# Nanobody design against an SRPBCC family protein

The target is an SRPBCC family protein from Actinomycetes, possibly one domain of it: MDLNFYRFDLSWTVGHPKEAVFDALVAIDEYPRWWPDYRRVERIDDEAVAIALRSSLPYTLRVTNRFLIRDAPGGHFRLALDGDIAGWIDFAVTDRGDGSTDVHITQECTARKKLLRVFAPVARRAFAHNHALTMRRGHLGLDRLLSTSHQR

The starting nanobody, numbered sequentially along its chain: QVQLVESGGGSVQAGGSLRLSCAASGSTSRINFMAWFRQAPGKGREGVAVIIGGPSYRDAVKGRFTISQDNAKNTLYLQMNSLKPEDTAMYYCAAFVDDDDEDSPKPSEDYIYWGQGTQVTVSS

Structure prediction before any mutation:
Amino acid sequence: MDLNFYRFDLSWTVGHPKEAVFDALVAIDEYPRWWPDYRRVERIDDEAVAIALRSSLPYTLRVTNRFLIRDAPGGHFRLALDGDIAGWIDFAVTDRGDGSTDVHITQECTARKKLLRVFAPVARRAFAHNHALTMRRGHLGLDRLLSTSHQR
Amino acid sequence: QVQLVESGGGSVQAGGSLRLSCAASGSTSRINFMAWFRQAPGKGREGVAVIIGGPSYRDAVKGRFTISQDNAKNTLYLQMNSLKPEDTAMYYCAAFVDDDDEDSPKPSEDYIYWGQGTQVTVSS
């Protein structure tokens, strides 16, 4: 088993229409506004951003996100990850038919950050839990963003 | 710069106990977290226990070893109970420092500082 390889598979249900959810998720520049773990995002070009990710544990992941797939009609996008982790993250956005939206999030990545690689044998579960906390904050933050945006 | 000095190693019979200490000096306020590693002859260095958010342990030592740290994070401890011959190794203290602006997305290097090690030998 490669202790530096991670696979994540989760889903969010968001109480807002598919188009609003998709538009918020592809606007990575805006993530720091609603997703507190995204401490800073700097645009590289039309397709890519550099991000600083910091969750509950005392370290920062510095990663470039670059679009590999960007399919608004299909509700689908995929980002290549490069930097402190390398791999991809994928978002599949589906209308539930009741005014709400499902977001299926899958991710495969290899840790490159020295901390993650050296400490994986004892801290892999803590690192994975840290990712889960980030994703929970993203879920809650997105729901709040879209609720507030509709009122404004 | 961080300096780490381990102490408390020695020889014990199986079933015995030892307490390791690691004193950190230098820029200790910049240490994000500390850990214990070990290296047995002919094997790679492996993580034993870490405090990052809370304590985490290698499966082989859970329930037998306890990692702890003082409030100032200047001293790291490893209480080792019910020692087995397979615990025989050189034990190293490590400190992780993320020395860059934590909000900067620009590439940076993280730093791991290591002590010189303290030998633990467990005889049958």

All structures and binding outcomes here are computed predictions, and none comes from an experiment.

1. Q: What does G53->N + D103->Q do to the starting design? A: The modelled interaction stays about as strong. In CDR2, N53 rests against target L57, which glycine only grazed, while binder I52 loses target Y59. In CDR3, neutral Q103 gives up the salt bridge that aspartate made with target R39. That bridge may be dispensable, or the new packing may offset its loss. The starting design remains the current lead.

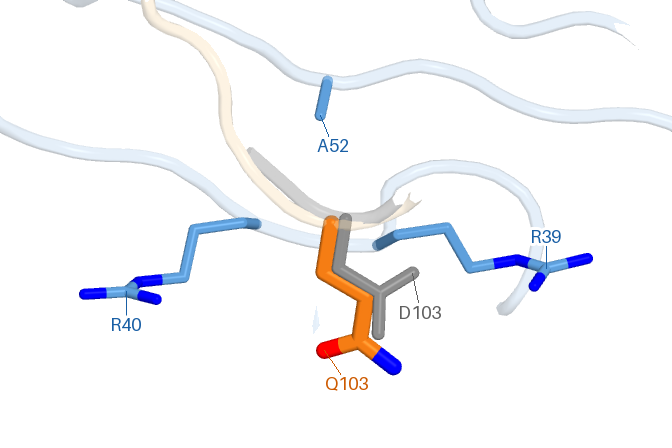
D103->Q near target R39, R40 and A52, with the old side chain gray, the new one orange and target residues blue. Here and below, any dashes link polar atoms that lie close in one sampled model; some don't hold up in repeat predictions, and the text doesn't count them.

2. Q: How does S104->W + D110->H, both in CDR3, compare? A: It weakens the modelled interaction. Serine made a backbone hydrogen bond to target R62, whereas tryptophan spreads over the surrounding strands and hydrogen-bonds to target E42. H110 still touches target K114 but lacks aspartate's hydrogen bonds to the K114 and L115 backbone. The binder's D98 and E102 also lose salt bridges to target R62 and R54. These polar losses may outweigh the added surface.

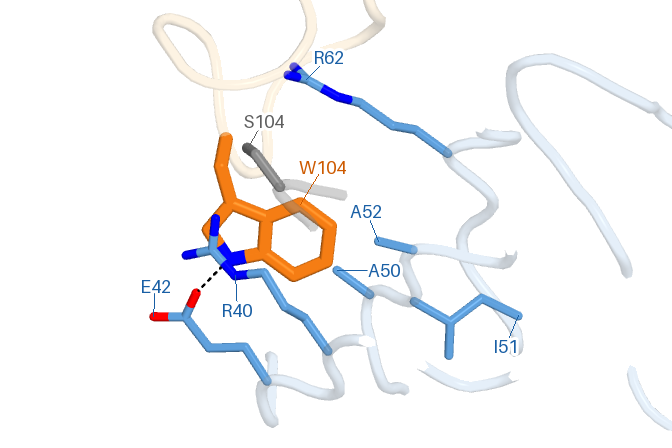
S104->W beside target R40, E42, A50, I51, A52 and R62, with the old binder laid onto the new pose.

3. Q: What follows from N32->Y + S104->D? A: The modelled interaction gets much weaker. In CDR1, tyrosine still lies against target P58 but drops asparagine's hydrogen bond to its backbone. D104 loses the backbone bond to target R62 and forms no salt bridge in return, despite its complementary charge. The bridges from binder D98 and E102 to target R62 and R54 break again, suggesting that changing S104 unsettles the loop, though N32->Y may share the blame.

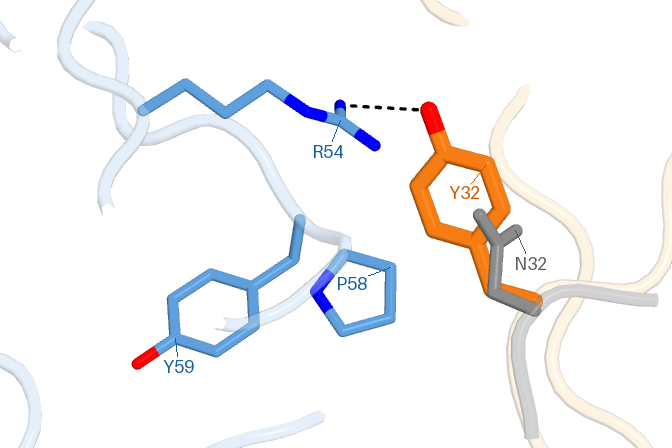
N32->Y near target R54, P58 and Y59.

4. Q: What is the effect of G53->S + F96->M? A: A weaker modelled interaction results. S53, like glycine, hardly reaches target L57. At the base of CDR3, flexible methionine keeps phenylalanine's contact with target L115 and adds F119. Binder D98 swaps target R62 for R54, binder D99 pairs with target K113, and some packing on target Y59 and R54 disappears. This mix of gains and losses gives no clear cause.

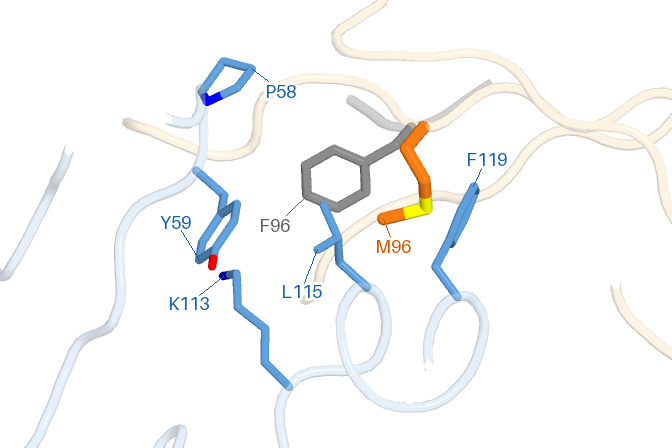
F96->M among target P58, Y59, K113, L115 and F119.

5. Q: How does CDR3 respond to E102->P + D110->E? A: The modelled interaction is essentially unchanged. Proline touches target R39 and R54 but cannot form glutamate's salt bridges to them, and the backbone bond to target T60 passes to binder D100. E110 retains hydrogen bonds to the target's K114 and L115 backbone and gains a bridge to K113, while approaching the like-charged D84. Binder D98 loses its bridge to target R62, but new hydrophobic contacts with target F119 and F127 may help compensate.

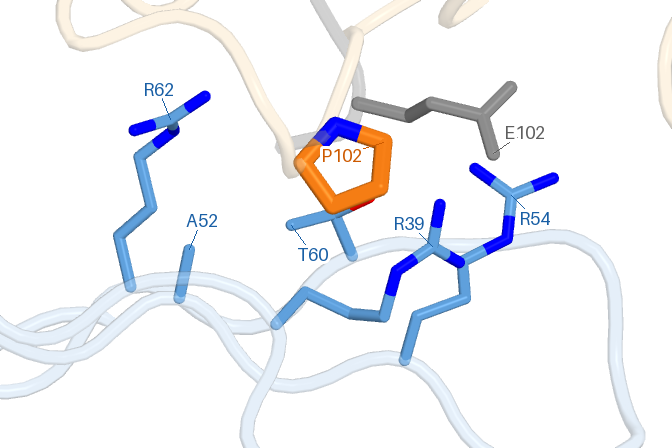
E102->P near target R39, A52, R54, T60 and R62.

6. Q: What happens with G53->S + D98->T? A: The modelled interaction weakens. Serine again adds little at target L57, and binder I52 trades target Y59 for F127. In CDR3, D98 had both a salt bridge to target R62 and a hydrogen bond to the target's T60 backbone. Uncharged threonine makes neither and only brushes target K113. This is a plausible cost, although G53->S has already appeared in a weaker variant.

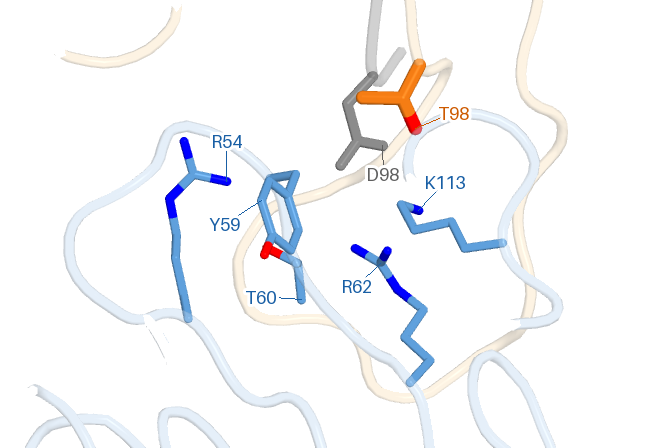
D98->T near target R54, Y59, T60, R62 and K113.

7. Q: Where does F33->M + A35->V + G53->I + D100->V leave the design? A: The modelled interaction comes out weaker. In CDR1, M33 keeps target L115 and F119 and adds P58, while V35 stays on F119. I53 reaches target L57, and V100 is as marginal at target R62 as aspartate was. However, binder N32 loses its hydrogen bond to target P58, and binder I52 leaves target Y59. The bulkier residues at 35 and 53 may displace their neighbors, but the four effects cannot be separated.

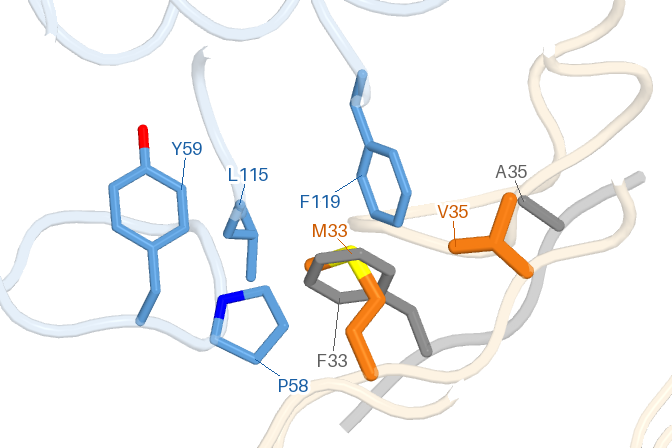
F33->M + A35->V beside target P58, Y59, L115 and F119.

8. Q: What about R58->M + D98->I? A: This pair makes the modelled interaction weaker. In CDR2, methionine only skims target V122, much as arginine did. Isoleucine packs against target Y59 but forfeits aspartate's bonds to target T60 and R62, and binder D110 loosens its hold on target K114. Both neutral replacements for D98 have now accompanied a decline, suggesting that an acid suits this arginine-rich area.

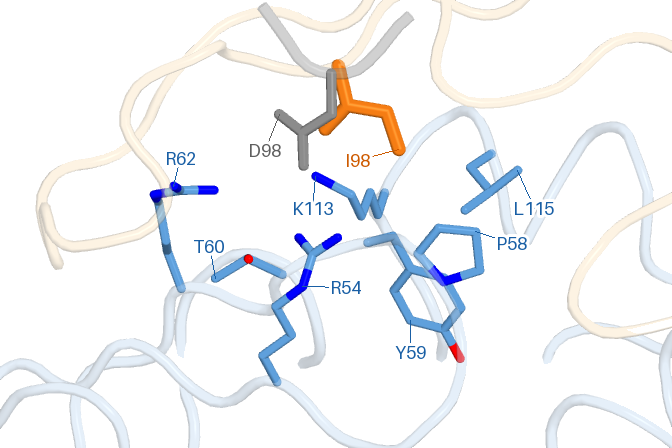
D98->I near target R54, Y59, T60, R62 and K113.

9. Q: What comes of A35->G + S56->G + P105->W + I112->L? A: The modelled interaction loses strength. Without alanine's methyl group, position 35 largely releases target F119, as does binder F33. G56 in CDR2 remains peripheral, and L112 in CDR3 preserves the contacts with target K114 and V118. W105 covers more of the target's strands than proline and hydrogen-bonds to E42, but binder D98 loses its bridge to target R62. Thinner packing on F119 or a loop displaced by tryptophan could be responsible.

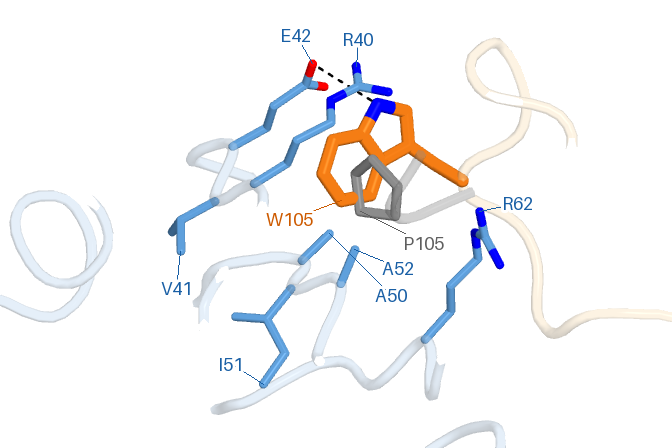
P105->W against target R40, V41, E42, A50, I51 and A52.

10. Q: How does D101->E + S108->V + D110->N + I112->A, all in CDR3, fare? A: The modelled interaction is weaker. The binder shifts its pose, and none of the four new residues holds a lasting contact. Previously, D101 and S108 hydrogen-bonded to target R62, D110 held the target's K114 and L115 backbone, and I112 covered target V118. Valine lacks serine's hydroxyl and alanine lacks isoleucine's reach, so several anchors probably fail together.

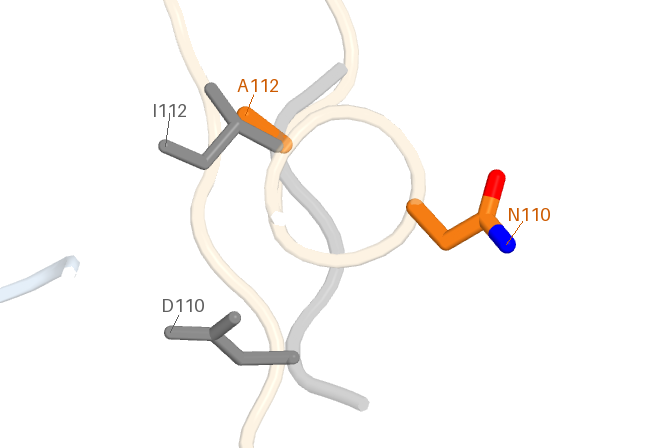
D110->N + I112->A, with the old binder laid onto the new pose and no target residue near enough to draw.

11. Q: What does P107->I + D110->E change? A: The modelled interaction holds roughly steady. Isoleucine reaches target R62, where proline had no stable contact, but neighboring binder S108 stops packing there. E110 preserves aspartate's hydrogen bonds to target K114 and L115, again near the acidic target D84. Position 110 appears to tolerate a longer polar side chain. The starting design is still the current lead.

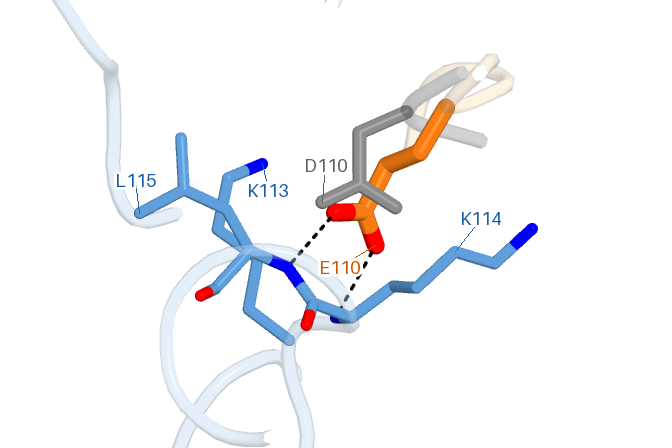
D110->E beside target K113, K114 and L115.

12. Q: What is the result of I52->L + D100->N? A: The modelled interaction gets stronger, and this variant becomes the current lead. In CDR2, isoleucine lay against target L57 and Y59, whereas leucine, branching farther from the backbone, meets P58 and F127. N100 sheds a charge and remains at the fringe of target R62. Some CDR3 packing on target R62, K113 and K114 is lost. A better hydrophobic fit at 52 is plausible, but either substitution could contribute.

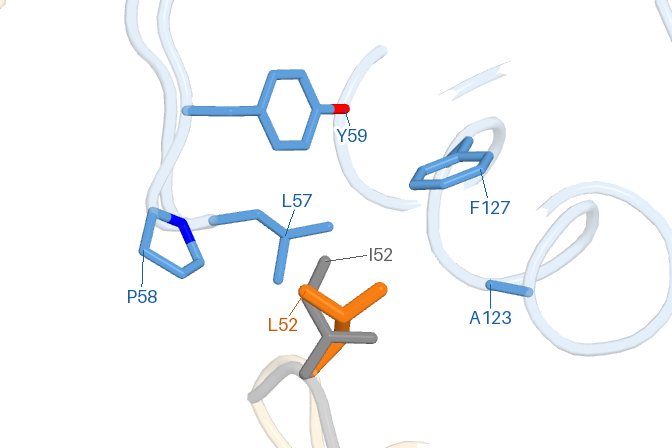
I52->L among target L57, P58, Y59, A123 and F127.

13. Q: How does E102->P + S108->P compare with the current lead? A: The modelled interaction becomes weaker. P102 again gives up the salt bridges to target R39 and R54 and the backbone bond to T60. P108 loses serine's hydrogen bond to target R62, and binder D98 no longer bridges to that arginine. Since E102->P was tolerated in variant 5, suspicion falls on S108->P or on the stiffness of two added prolines, though the background differs too.

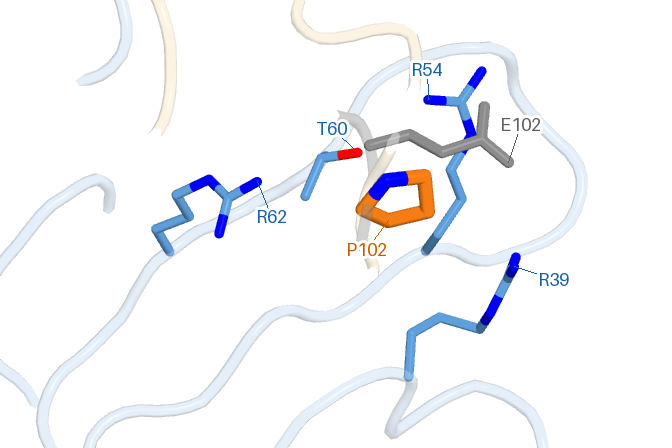
E102->P near target R39, R54, T60 and R62.

14. Q: What does F33->A + P105->V bring? A: A stronger modelled interaction, so both substitutions are carried forward. Alanine surrenders most of phenylalanine's contact with target L115 and F119, but binder L52 gains target Y59 and L115, and binder S56 gains target V122. Removing the ring may let CDR2 settle closer. V105 covers the same target residues as proline (R40, E42 and A50 to A52), so any benefit there might come from a less constrained backbone.

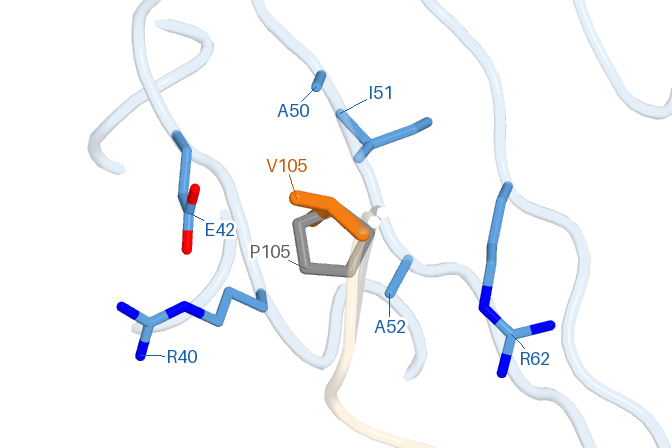
P105->V against target R40, E42, A50, I51 and A52.

15. Q: What happens with R58->V + N100->G + K106->E + D110->Q? A: The modelled interaction strengthens, making this the current lead. V58 packs on target V122, which arginine only grazed. Q110 keeps the hydrogen bonds to target K114 and exchanges a salt bridge to K113 for a hydrogen bond to D84, an acid its neutral amide should suit. Binder A33 and A94 gain target F119. The gain comes even though G100 withdraws from target R62, E106 sits near the like-charged target E42, and binder N32 loses its bond to target P58. No single substitution can be credited.

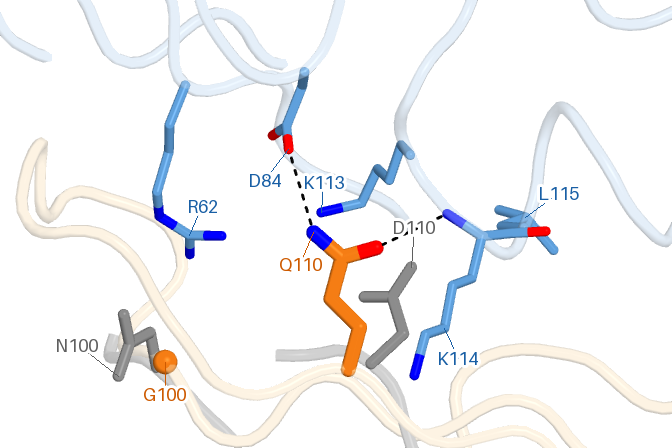
D110->Q + N100->G near target R62, D84, K113, K114 and L115.

16. Q: How does L52->I + Q110->E turn out? A: There is little change in the modelled interaction, and the current lead stays. Isoleucine keeps target L57, P58 and Y59 and trades F127 for L115. Glutamate gains a salt bridge to target K113, but replaces the hydrogen bond to target D84 with a likely repulsion. These exchanges may balance, and they caution against treating leucine or glutamine as essential.

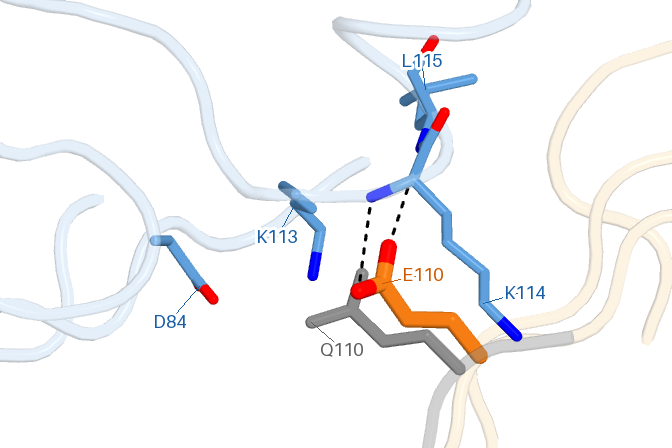
Q110->E beside target D84, K113, K114 and L115.

17. Q: What is the effect of N32->E + Y57->F + E102->D + Q110->G? A: The modelled interaction gets weaker. E32 gains a salt bridge to target R54 and packs on P58, while F57 in CDR2 loses tyrosine's faint touch on target V122. The shorter D102 keeps its bridge to target R54 but not the backbone bond to T60. G110 retains only a backbone bond to target K114, losing D84 and the packing on both lysines. That missing side chain is a plausible contributor.

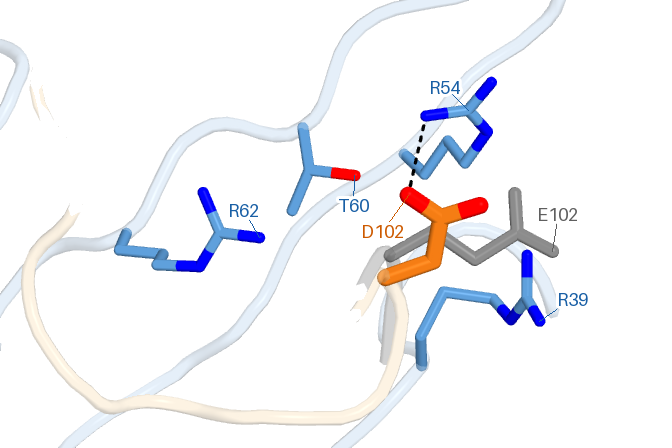
E102->D near target R39, R54, T60 and R62.

18. Q: What does Y57->I + D103->G do? A: It leaves the modelled interaction about level, and the current lead is kept. I57 gives up only a marginal contact with target V122. Glycine removes the salt bridge to target R39, but binder E102 picks up that arginine. As in variant 1, D103 looks replaceable, here perhaps because a neighboring acid covers for it.

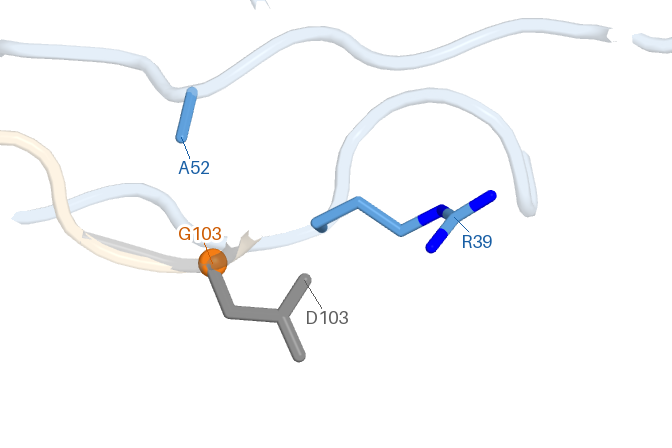
D103->G near target R39 and A52.

The best design overall is variant 15, with a confidently predicted interface and a modelled interaction far stronger than at the start. It carries F33->A + I52->L + R58->V + D100->G + P105->V + K106->E + D110->Q.

Its sequence: QVQLVESGGGSVQAGGSLRLSCAASGSTSRINAMAWFRQAPGKGREGVAVILGGPSYVDAVKGRFTISQDNAKNTLYLQMNSLKPEDTAMYYCAAFVDDGDEDSVEPSEQYIYWGQGTQVTVSS

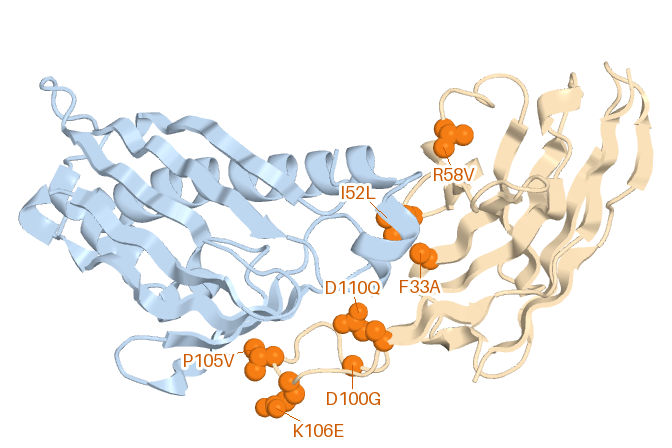
The final complex, with the target pale blue, the binder pale orange and side chains that differ from the start as orange spheres.

The predictions favor a binder that closely fits the target's hydrophobic helical surface at L115, V118, F119 and V122. Small alanines at binder positions 33 and 35 serve here alongside F37, V50, V58, F96, I112 and W114. Leucine or isoleucine at binder position 52 suits the target's L57 to Y59 loop, and valine at 105 suits the strand surface.

On the polar side, they favor an acid at binder position 98 and S104 and S108 hydrogen-bonding to target R62. Binder position 110 does best with a polar side chain that holds the target's K114 backbone, such as glutamine, glutamate or aspartate. The bridge from binder D103 to target R39 appears optional.

The predictions argue against tryptophan at binder positions 104 or 105, glycine at 35 or 110, and removing several CDR3 anchors at once. Because every substitution was tested alongside others, these preferences remain inferences.